Mutating a minibinder against a Methanosphaera protein

The target is the pyridoxamine 5'-phosphate oxidase N-terminal domain-containing protein from an unclassified Methanosphaera.

Target sequence: MDEEVKKIFTEQTWFVATMGDEPNVVPIGFKMVEDDGTMVIADVAMNTTRKNLMDNGLIAVTVCDPETKKAYMAKGKVTFFEEGELVDGLNKFAEEQGFPFRAKGAATFKPTAVLAKHPGPDNDKEIEWI

Starting binder sequence: GSSKLTKAQIRYIGAYSKREQRAYRAMAKDPDVSDEEKEEFRKELLALVKNYLKNVQAVDVIDEEVQEIIDELEDIIEELS

The two are predicted to dock like this:
């Protein structure tokens, strides 16, 4: 796994694209990259995003480092959970840290592709992720 | 009792704490925010970051990455204290 790219996905807000009747893109802040490259997203205040993920699971996540202007996109298909161990674990984590937000659900996926998306020679190159 | 933090959770805490520190610095410079509002935010953030530090320090293994996050949390506490 590319540690620089992992760091950017760890530190930056995720802009999450989903597909329904129309395109939908929202910022997501309660999210993690696990050591095996699995991406986790908490449903804090999703509406259309939750519906789209439950309907078809299609997801793209983009991040941009505002200092370097390097940007990346991760694509995949999620498994969405409205309850269970993942949701309970996220909420136990939030409660124990004193976060002011909670998860109503959660999604996970292993990206099928991670691509650079910034001008220059690296644009559209595939990143070693898993 | 408290569950032990995973590496992903520790990284999230580090990133979230830095985001909140930047928010505090921006608010502290804003002339439209009262001194009372600035002080309330400072106190609340300080208490939260102290709790994060306690929880991160309680993990079984403190490697270089975890120690870096501990150092960052300590720096934030120093700034807010």
């Amino acid at each position: 796994m590319d540690e620089e790219v992992k760091k950017i996905f760890t530190e930056q807000t995720w802009f999450v694209a989903t597909m329904g009747d129309e395109p939908n893109v929202v910022p997501i802040g309660f999210k993690m990259v696990e050591d095996d490259g699995t991406m986790v997203i908490a449903d804090v205040a999703m509406n259309t995003t939750r519906k789209n993920l439950m309907d078809n699971g299609l997801i793209a996540v983009t991040v941009c480092d505002p200092e370097t202007k390097k940007a990346y996109m991760a694509k995949g298909k999620v498994t969405f959970f409205e309850e269970g161990e993942l949701v309970d674990g996220l909420n136990k984590f939030a409660e124990e840290q004193g976060f002011p937000f909670r998860a109503k659900g959660a999604a996970t996926f292993k990206p099928t592709a991670v691509l650079a998306k910034h001008p220059g020679p690296d644009n559209d190159k595939e990143i070693e992720w898993i | 009792g408290s569950s032990k933090l995973t590496k992903a959770q520790i990284r999230y805490i580090g990133a979230y704490s830095k985001r909140e520190q930047r928010a505090y610095r921006a608010m502290a410079k804003d002339p439209d925010v009262s001194d009372e509002e600035k002080e309330e935010f400072r106190k609340e953030l300080l208490a939260l970051v102290k709790n994060y530090l306690k929880n991160v320090q309680a993990v079984d293994v403190i490697d270089e990455e975890v120690q870096e996050i501990i150092d960052e949390l300590e720096d934030i506490i120093e700034e807010l204290s």

All structures and effects on binding described here are predicted by computer, and none has been measured in a laboratory.

1. In the binder's first helix, Q9 rests against target F93, while Y12 lies among target F30, M32, F93 and F99. What do Q9→Y and Y12→F do together? They are predicted to impair binding greatly, so the starting design is kept. The mutant cannot be placed reliably on the target. A ring at position 9 might crowd the interface, or the hydroxyl at 12 might matter, but this pair cannot separate the two.

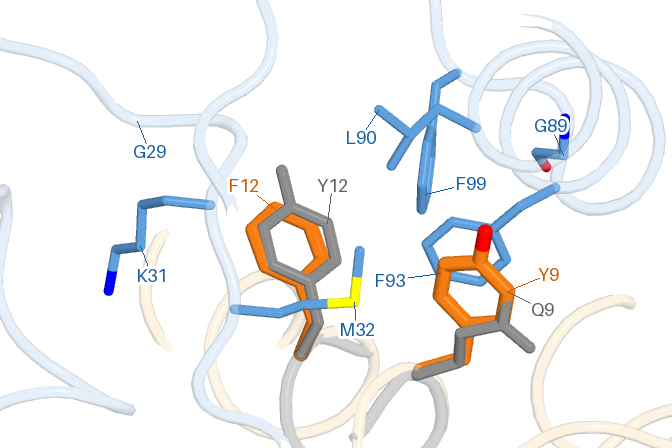
Q9→Y and Y12→F overlaid on the earlier pose near target M32, F93 and F99, with old side chains gray, new ones orange and target residues blue. Only one of the repeated predictions is pictured each time, with dashes for its possible hydrogen bonds; the text counts only contacts that most of the models share.

2. What if Y12→R alone replaces the binder ring that touches target F30, M32, F93 and F99? Predicted binding is severely impaired, and the mutation is dropped. No dependable arrangement of the complex emerges. Arginine probably suits this nonpolar patch poorly, since burying a charge is costly without an opposite charge nearby.

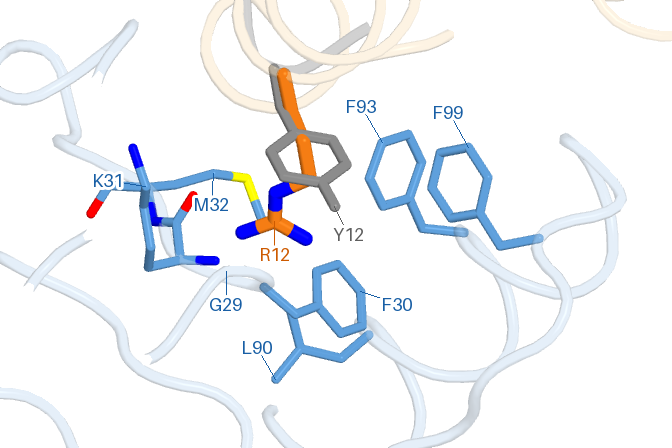
Y12→R overlaid on the earlier pose, among target F30, M32, F93 and F99.

3. Binder Y16 lies a helical turn beyond Y12 and its nonpolar patch, touching target F99 and F101. How does Y12→F fare with Y16→E? The pair is predicted to improve binding, and both mutations are carried forward. F12 keeps the tyrosine's partners and adds target F101, while E16 only grazes F99 and F101. A ring without a hydroxyl may settle better among these hydrophobic side chains, though neither mutation is tested alone here. The result also makes Q9→Y the likelier culprit in the first mutant.

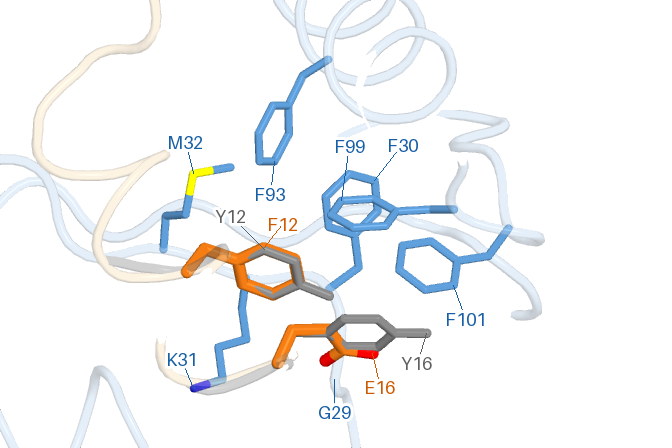
Y12→F and Y16→E with target F30, M32, F93, F99 and F101.

4. Binder Q9 contacts target F93, and L48, in the binder's second helix, lies against G98 in a target loop. What follows from Q9→W with L48→N? A large impairment of binding is predicted, and neither is kept. The mutant's position on the target is too uncertain to assign contacts. Tryptophan may be too bulky at 9, as suspected for tyrosine, but the loss of leucine's nonpolar surface could also contribute.

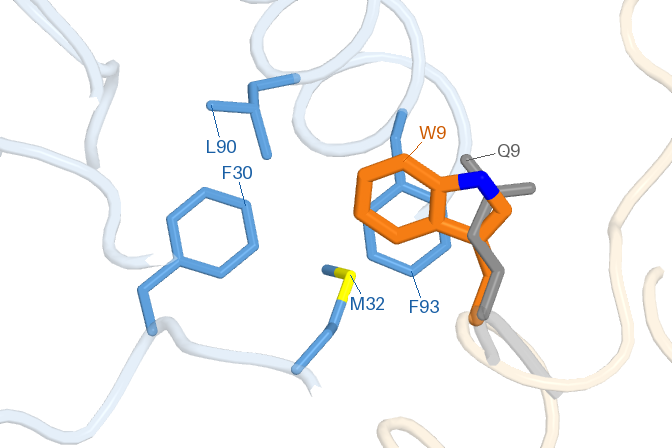
Q9→W beside target F30, M32, L90 and F93.

5. In the binder's opening loop, S2 brushes target E96 and T6 has no lasting partner. Do S2→K and T6→S make a difference? Predicted binding is essentially unchanged, and the best design so far stands. Neither new residue holds on to the target, which probably explains why the added charge and the lost methyl group matter so little.

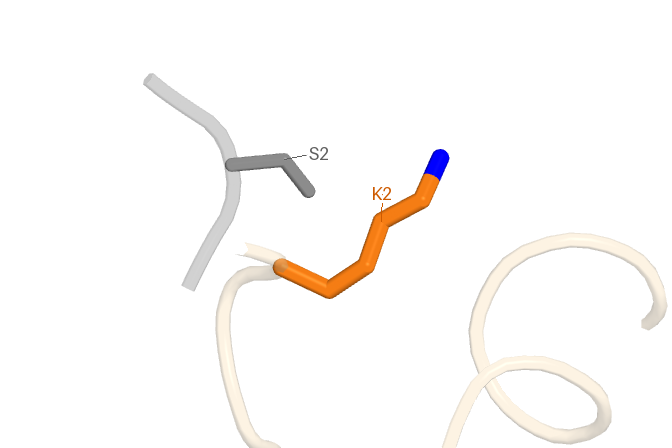
S2→K, with the earlier binder overlaid on the new pose.

6. N55, in the binder's second helix, hydrogen-bonds to the backbone of target E96 and to Q97, and also leans on Q97. What is the effect of N55→S? It is predicted to impair binding sharply, so N55 stays. Serine retains only the hydrogen bond to Q97. Elsewhere, binder L48 leaves target G98 and binder Q9 gains target M32. The shorter side chain may make its bond only by shifting how the helix sits.

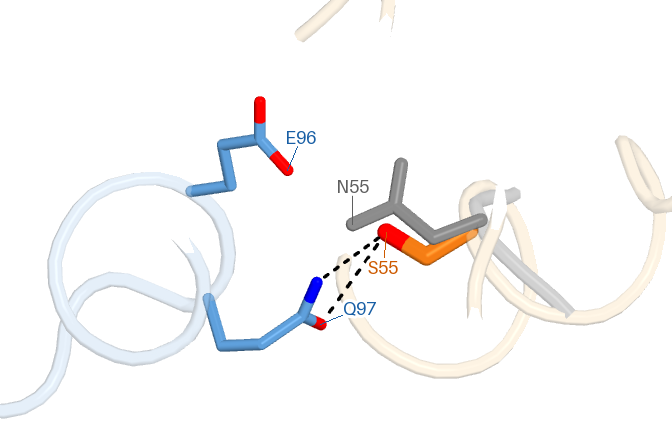
N55→S next to target E96 and Q97.

7. Binder R11 forms a salt bridge with target D35, close to the like charge of target K6, and binder F12 touches target F30, M32, F93, F99 and F101. How do R11→Y and F12→L fare? Together they are predicted to impair binding greatly and are discarded. Y11 lies against target T10 and E11, without the salt bridge, and L12 reaches only F30 and F93. Binder E16 gains packing on F99 and F101, apparently too little to compensate. Either the lost charge pair or the less completely filled patch could be responsible.

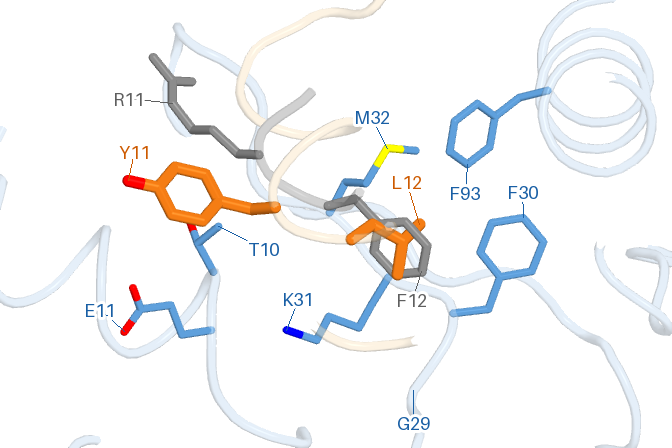
R11→Y and F12→L with target T10, E11, F30, M32 and F93.

8. Y52, in the binder's second helix, rests on target Q97 and F99. What does Y52→R do? It is predicted to improve binding and joins the best design so far. Arginine keeps both contacts and adds a hydrogen bond to the Q97 backbone, probably because its long stem can pack while its tip reaches a carbonyl. Binder Q9 gains target M32, and binder I13 and E16 gain F99. These gains seem to outweigh the losses: binder N51 gives up its bond to the Q97 backbone, and binder N55 loses its bond to target E96 and its packing on Q97.

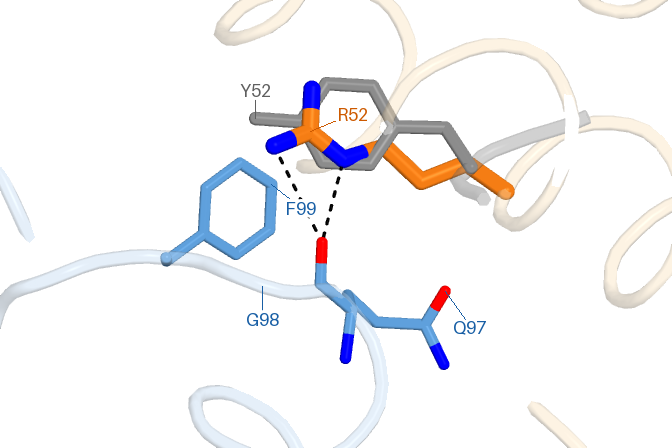
Y52→R alongside target Q97, G98 and F99.

9. Binder N55 now just hydrogen-bonds to target Q97, and G1, at the binder's tip, makes no stable contact. What comes of G1→H with N55→Q? The pair is predicted to impair binding and is set aside. H1 remains free and Q55 still bonds to Q97, but binder I13, L48 and N51 lose their contacts with target F99, G98 and E96, respectively. The longer amide may nudge its neighbours out of place, although the two mutations are not separated here.

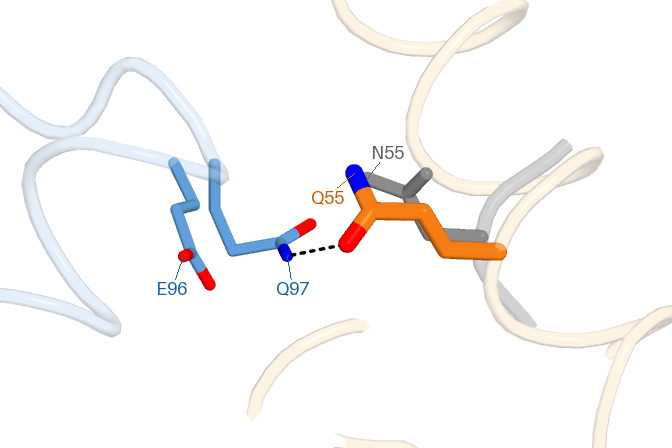
N55→Q near target E96 and Q97.

10. Binder E16 lies against target F99. What happens when E16→A trims it to a methyl group? Binding is predicted to stay about the same, and E16 is retained. Alanine still touches F99, while binder I13 loses that residue and binder N55 regains packing on target Q97. Glutamate's charge therefore seems to contribute little.

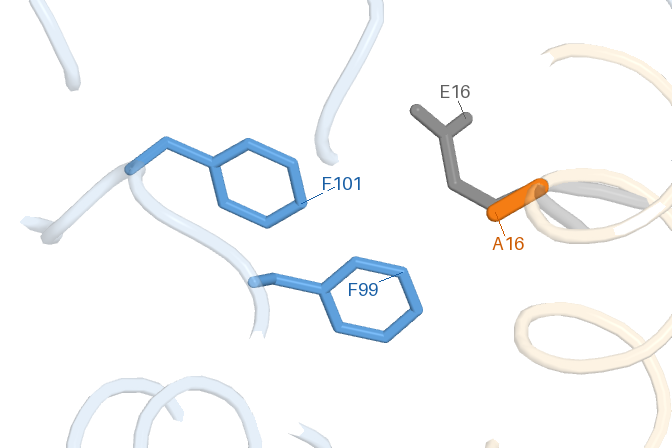
E16→A beside target F99 and F101.

11. In the binder's first helix, A8 sits against target M32, and F12 fills the patch formed by M32 and the surrounding phenylalanines. What do A8→Y and F12→L bring? They are predicted to impair binding severely, and both are dropped. There is no trustworthy placement from which to read contacts. Tyrosine may not fit where alanine does, but F12→L, shared with mutant 7, could also account for the result.

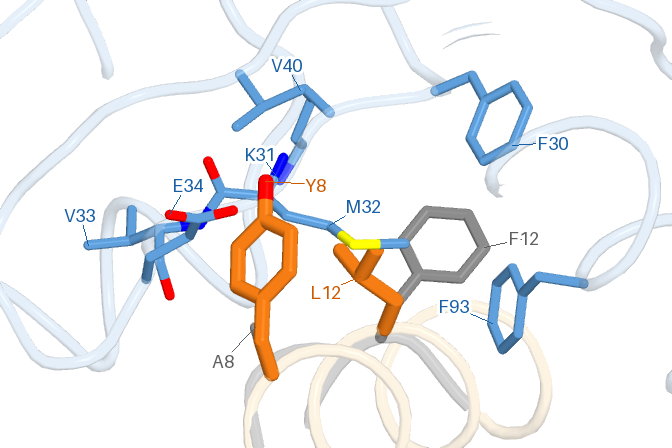
A8→Y and F12→L overlaid on the earlier pose, near target F30, M32, E34 and F93.

12. What if E16→Y restores the binder's original tyrosine in place of the glutamate touching target F99? Predicted binding hardly moves, so E16 stays. The ring spreads over target F99, P100 and F101, but binder I13 loses F99, binder A15 loses target E11, and binder E65 loses its salt bridge to target K6. Position 16 appears tolerant, which suggests that Y12→F drives the gain in mutant 3, although R52 has since changed the setting.

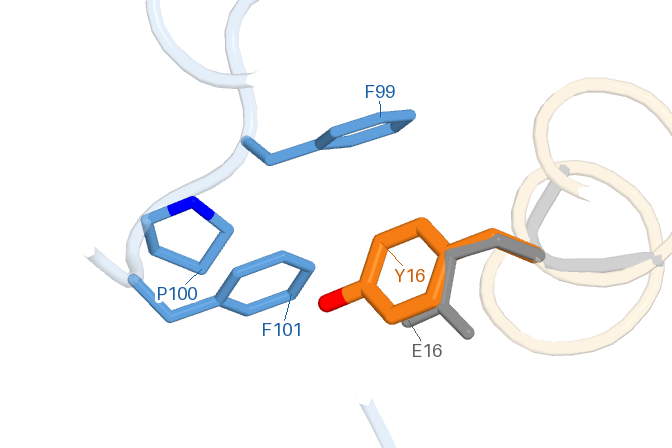
E16→Y with target F99, P100 and F101.

13. Binder F12 touches target F30, M32, F93, F99 and F101. How does F12→I, which swaps one hydrophobic side chain for another, turn out? On its own it is predicted to impair binding greatly, and F12 is kept. Isoleucine reaches only M32 and F93, while binder A15 and E65 lose target T10 and K6, respectively. Hydrophobicity alone seems insufficient, as a short, branched side chain probably cannot span this aromatic cluster the way a flat ring does.

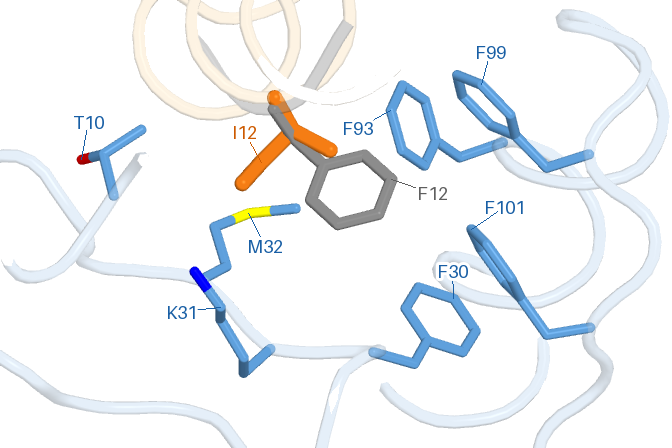
F12→I among target F30, M32, F93, F99 and F101.

14. Binder Q9 contacts target M32 and F93, whereas E78, in the binder's third helix, has no regular partner on the target. What results from Q9→M and E78→A? No appreciable change in binding is predicted, and neither is adopted. M9 keeps both contacts, A78 stays free, and binder N55 gains packing on target Q97. Position 9 seems to accept a flexible, unbranched side chain, whether polar or not.

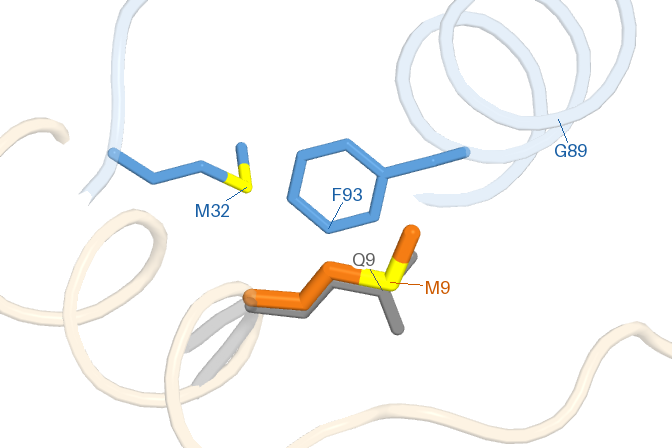
Q9→M next to target M32 and F93.

15. Binder E16 touches target F99, while R19, farther along the same binder helix, makes no persistent contact. What does E16→Y do when paired with R19→K? Predicted binding remains much the same, leaving the best design so far in place. Y16 again covers target F99, P100 and F101 as binder I13 loses F99, and K19 finds no partner. The gained and lost packing may roughly cancel.

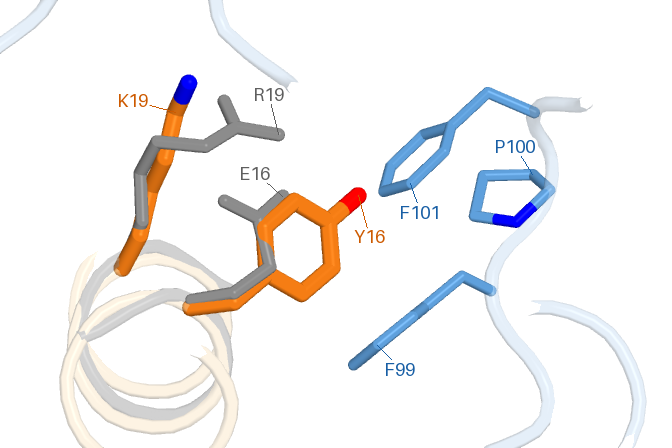
E16→Y and R19→K with target F99, P100 and F101.

16. In the binder's opening loop, G1 is free of the target and S3 only skims target K92. How do G1→H and S3→H affect things? They are predicted to leave binding about level and are not carried forward. H3 hydrogen-bonds to K92 and rests against it, perhaps gaining little because water competes for such bonds. H1 again has no partner, and its apparent harmlessness points to N55→Q as the problem in mutant 9.

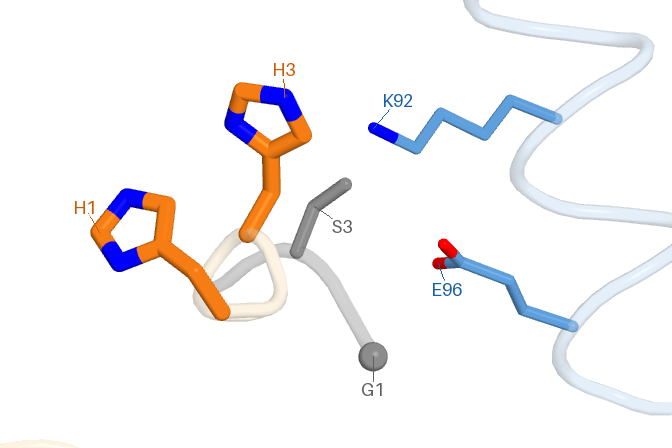
G1→H and S3→H with target K92 and E96.

17. E65, in the binder's third helix, forms a salt bridge with target K6. What follows when E65→D shortens it by one carbon? Binding is predicted to be largely unaffected, and E65 remains. Aspartate makes no lasting contact with the target, so this salt bridge appears dispensable.

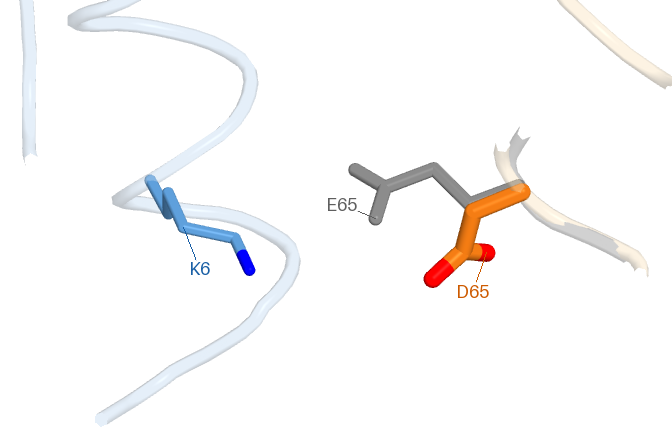
E65→D and target K6.

18. The neighbouring binder residue, E64, has no stable contact with the target. Does removing its charge with E64→A matter? Predicted binding is about the same, and the mutation is not kept. Alanine does not engage the target either, as expected for a position outside the interface.

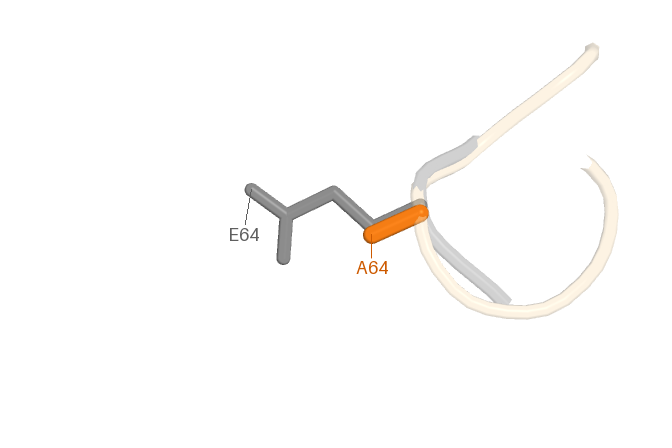
E64→A on the binder, with no target residue close enough to be drawn.

The best design overall is mutant 8, which carries Y12→F, Y16→E and Y52→R. It is predicted to bind far better than the starting design, and its interface is modelled with confidence.

Final binder sequence: GSSKLTKAQIRFIGAESKREQRAYRAMAKDPDVSDEEKEEFRKELLALVKNRLKNVQAVDVIDEEVQEIIDELEDIIEELS

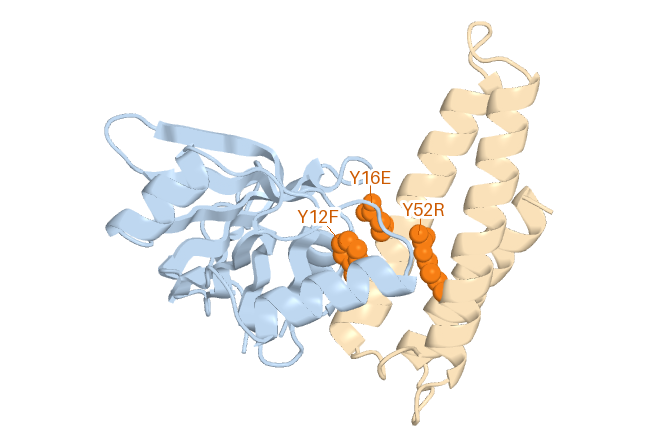
The whole final complex, with the target pale blue, the binder pale orange and the side chains from Y12→F, Y16→E and Y52→R as orange spheres.

The predictions favor a binder whose first helix covers the target's hydrophobic patch of F30, M32, F93, F99 and F101. Phenylalanine at binder position 12 is central, while arginine and isoleucine there are strongly disfavored, as are both mutants containing leucine. Binder L5, A8, Q9 and I13 surround this contact. A small residue at 8 and a slender glutamine or methionine at 9 look safest, although rings at these positions were tried only alongside other mutations. Binder R11 pairs with target D35 and is sensibly kept, but its separate worth is untested.

On the binder's second helix, the predictions favor polar groups of suitable reach along target E96 to F99. Arginine at 52 combines packing with a backbone hydrogen bond, and asparagine at 55 is preferred to the shorter serine and probably to the longer glutamine. Binder L48 and N51 complete this edge against target G98 and the E96 backbone. By contrast, binder position 16 accepts glutamate, alanine or tyrosine, and the changes tried in the opening loop and third helix offer no predicted gain, even when they add a contact.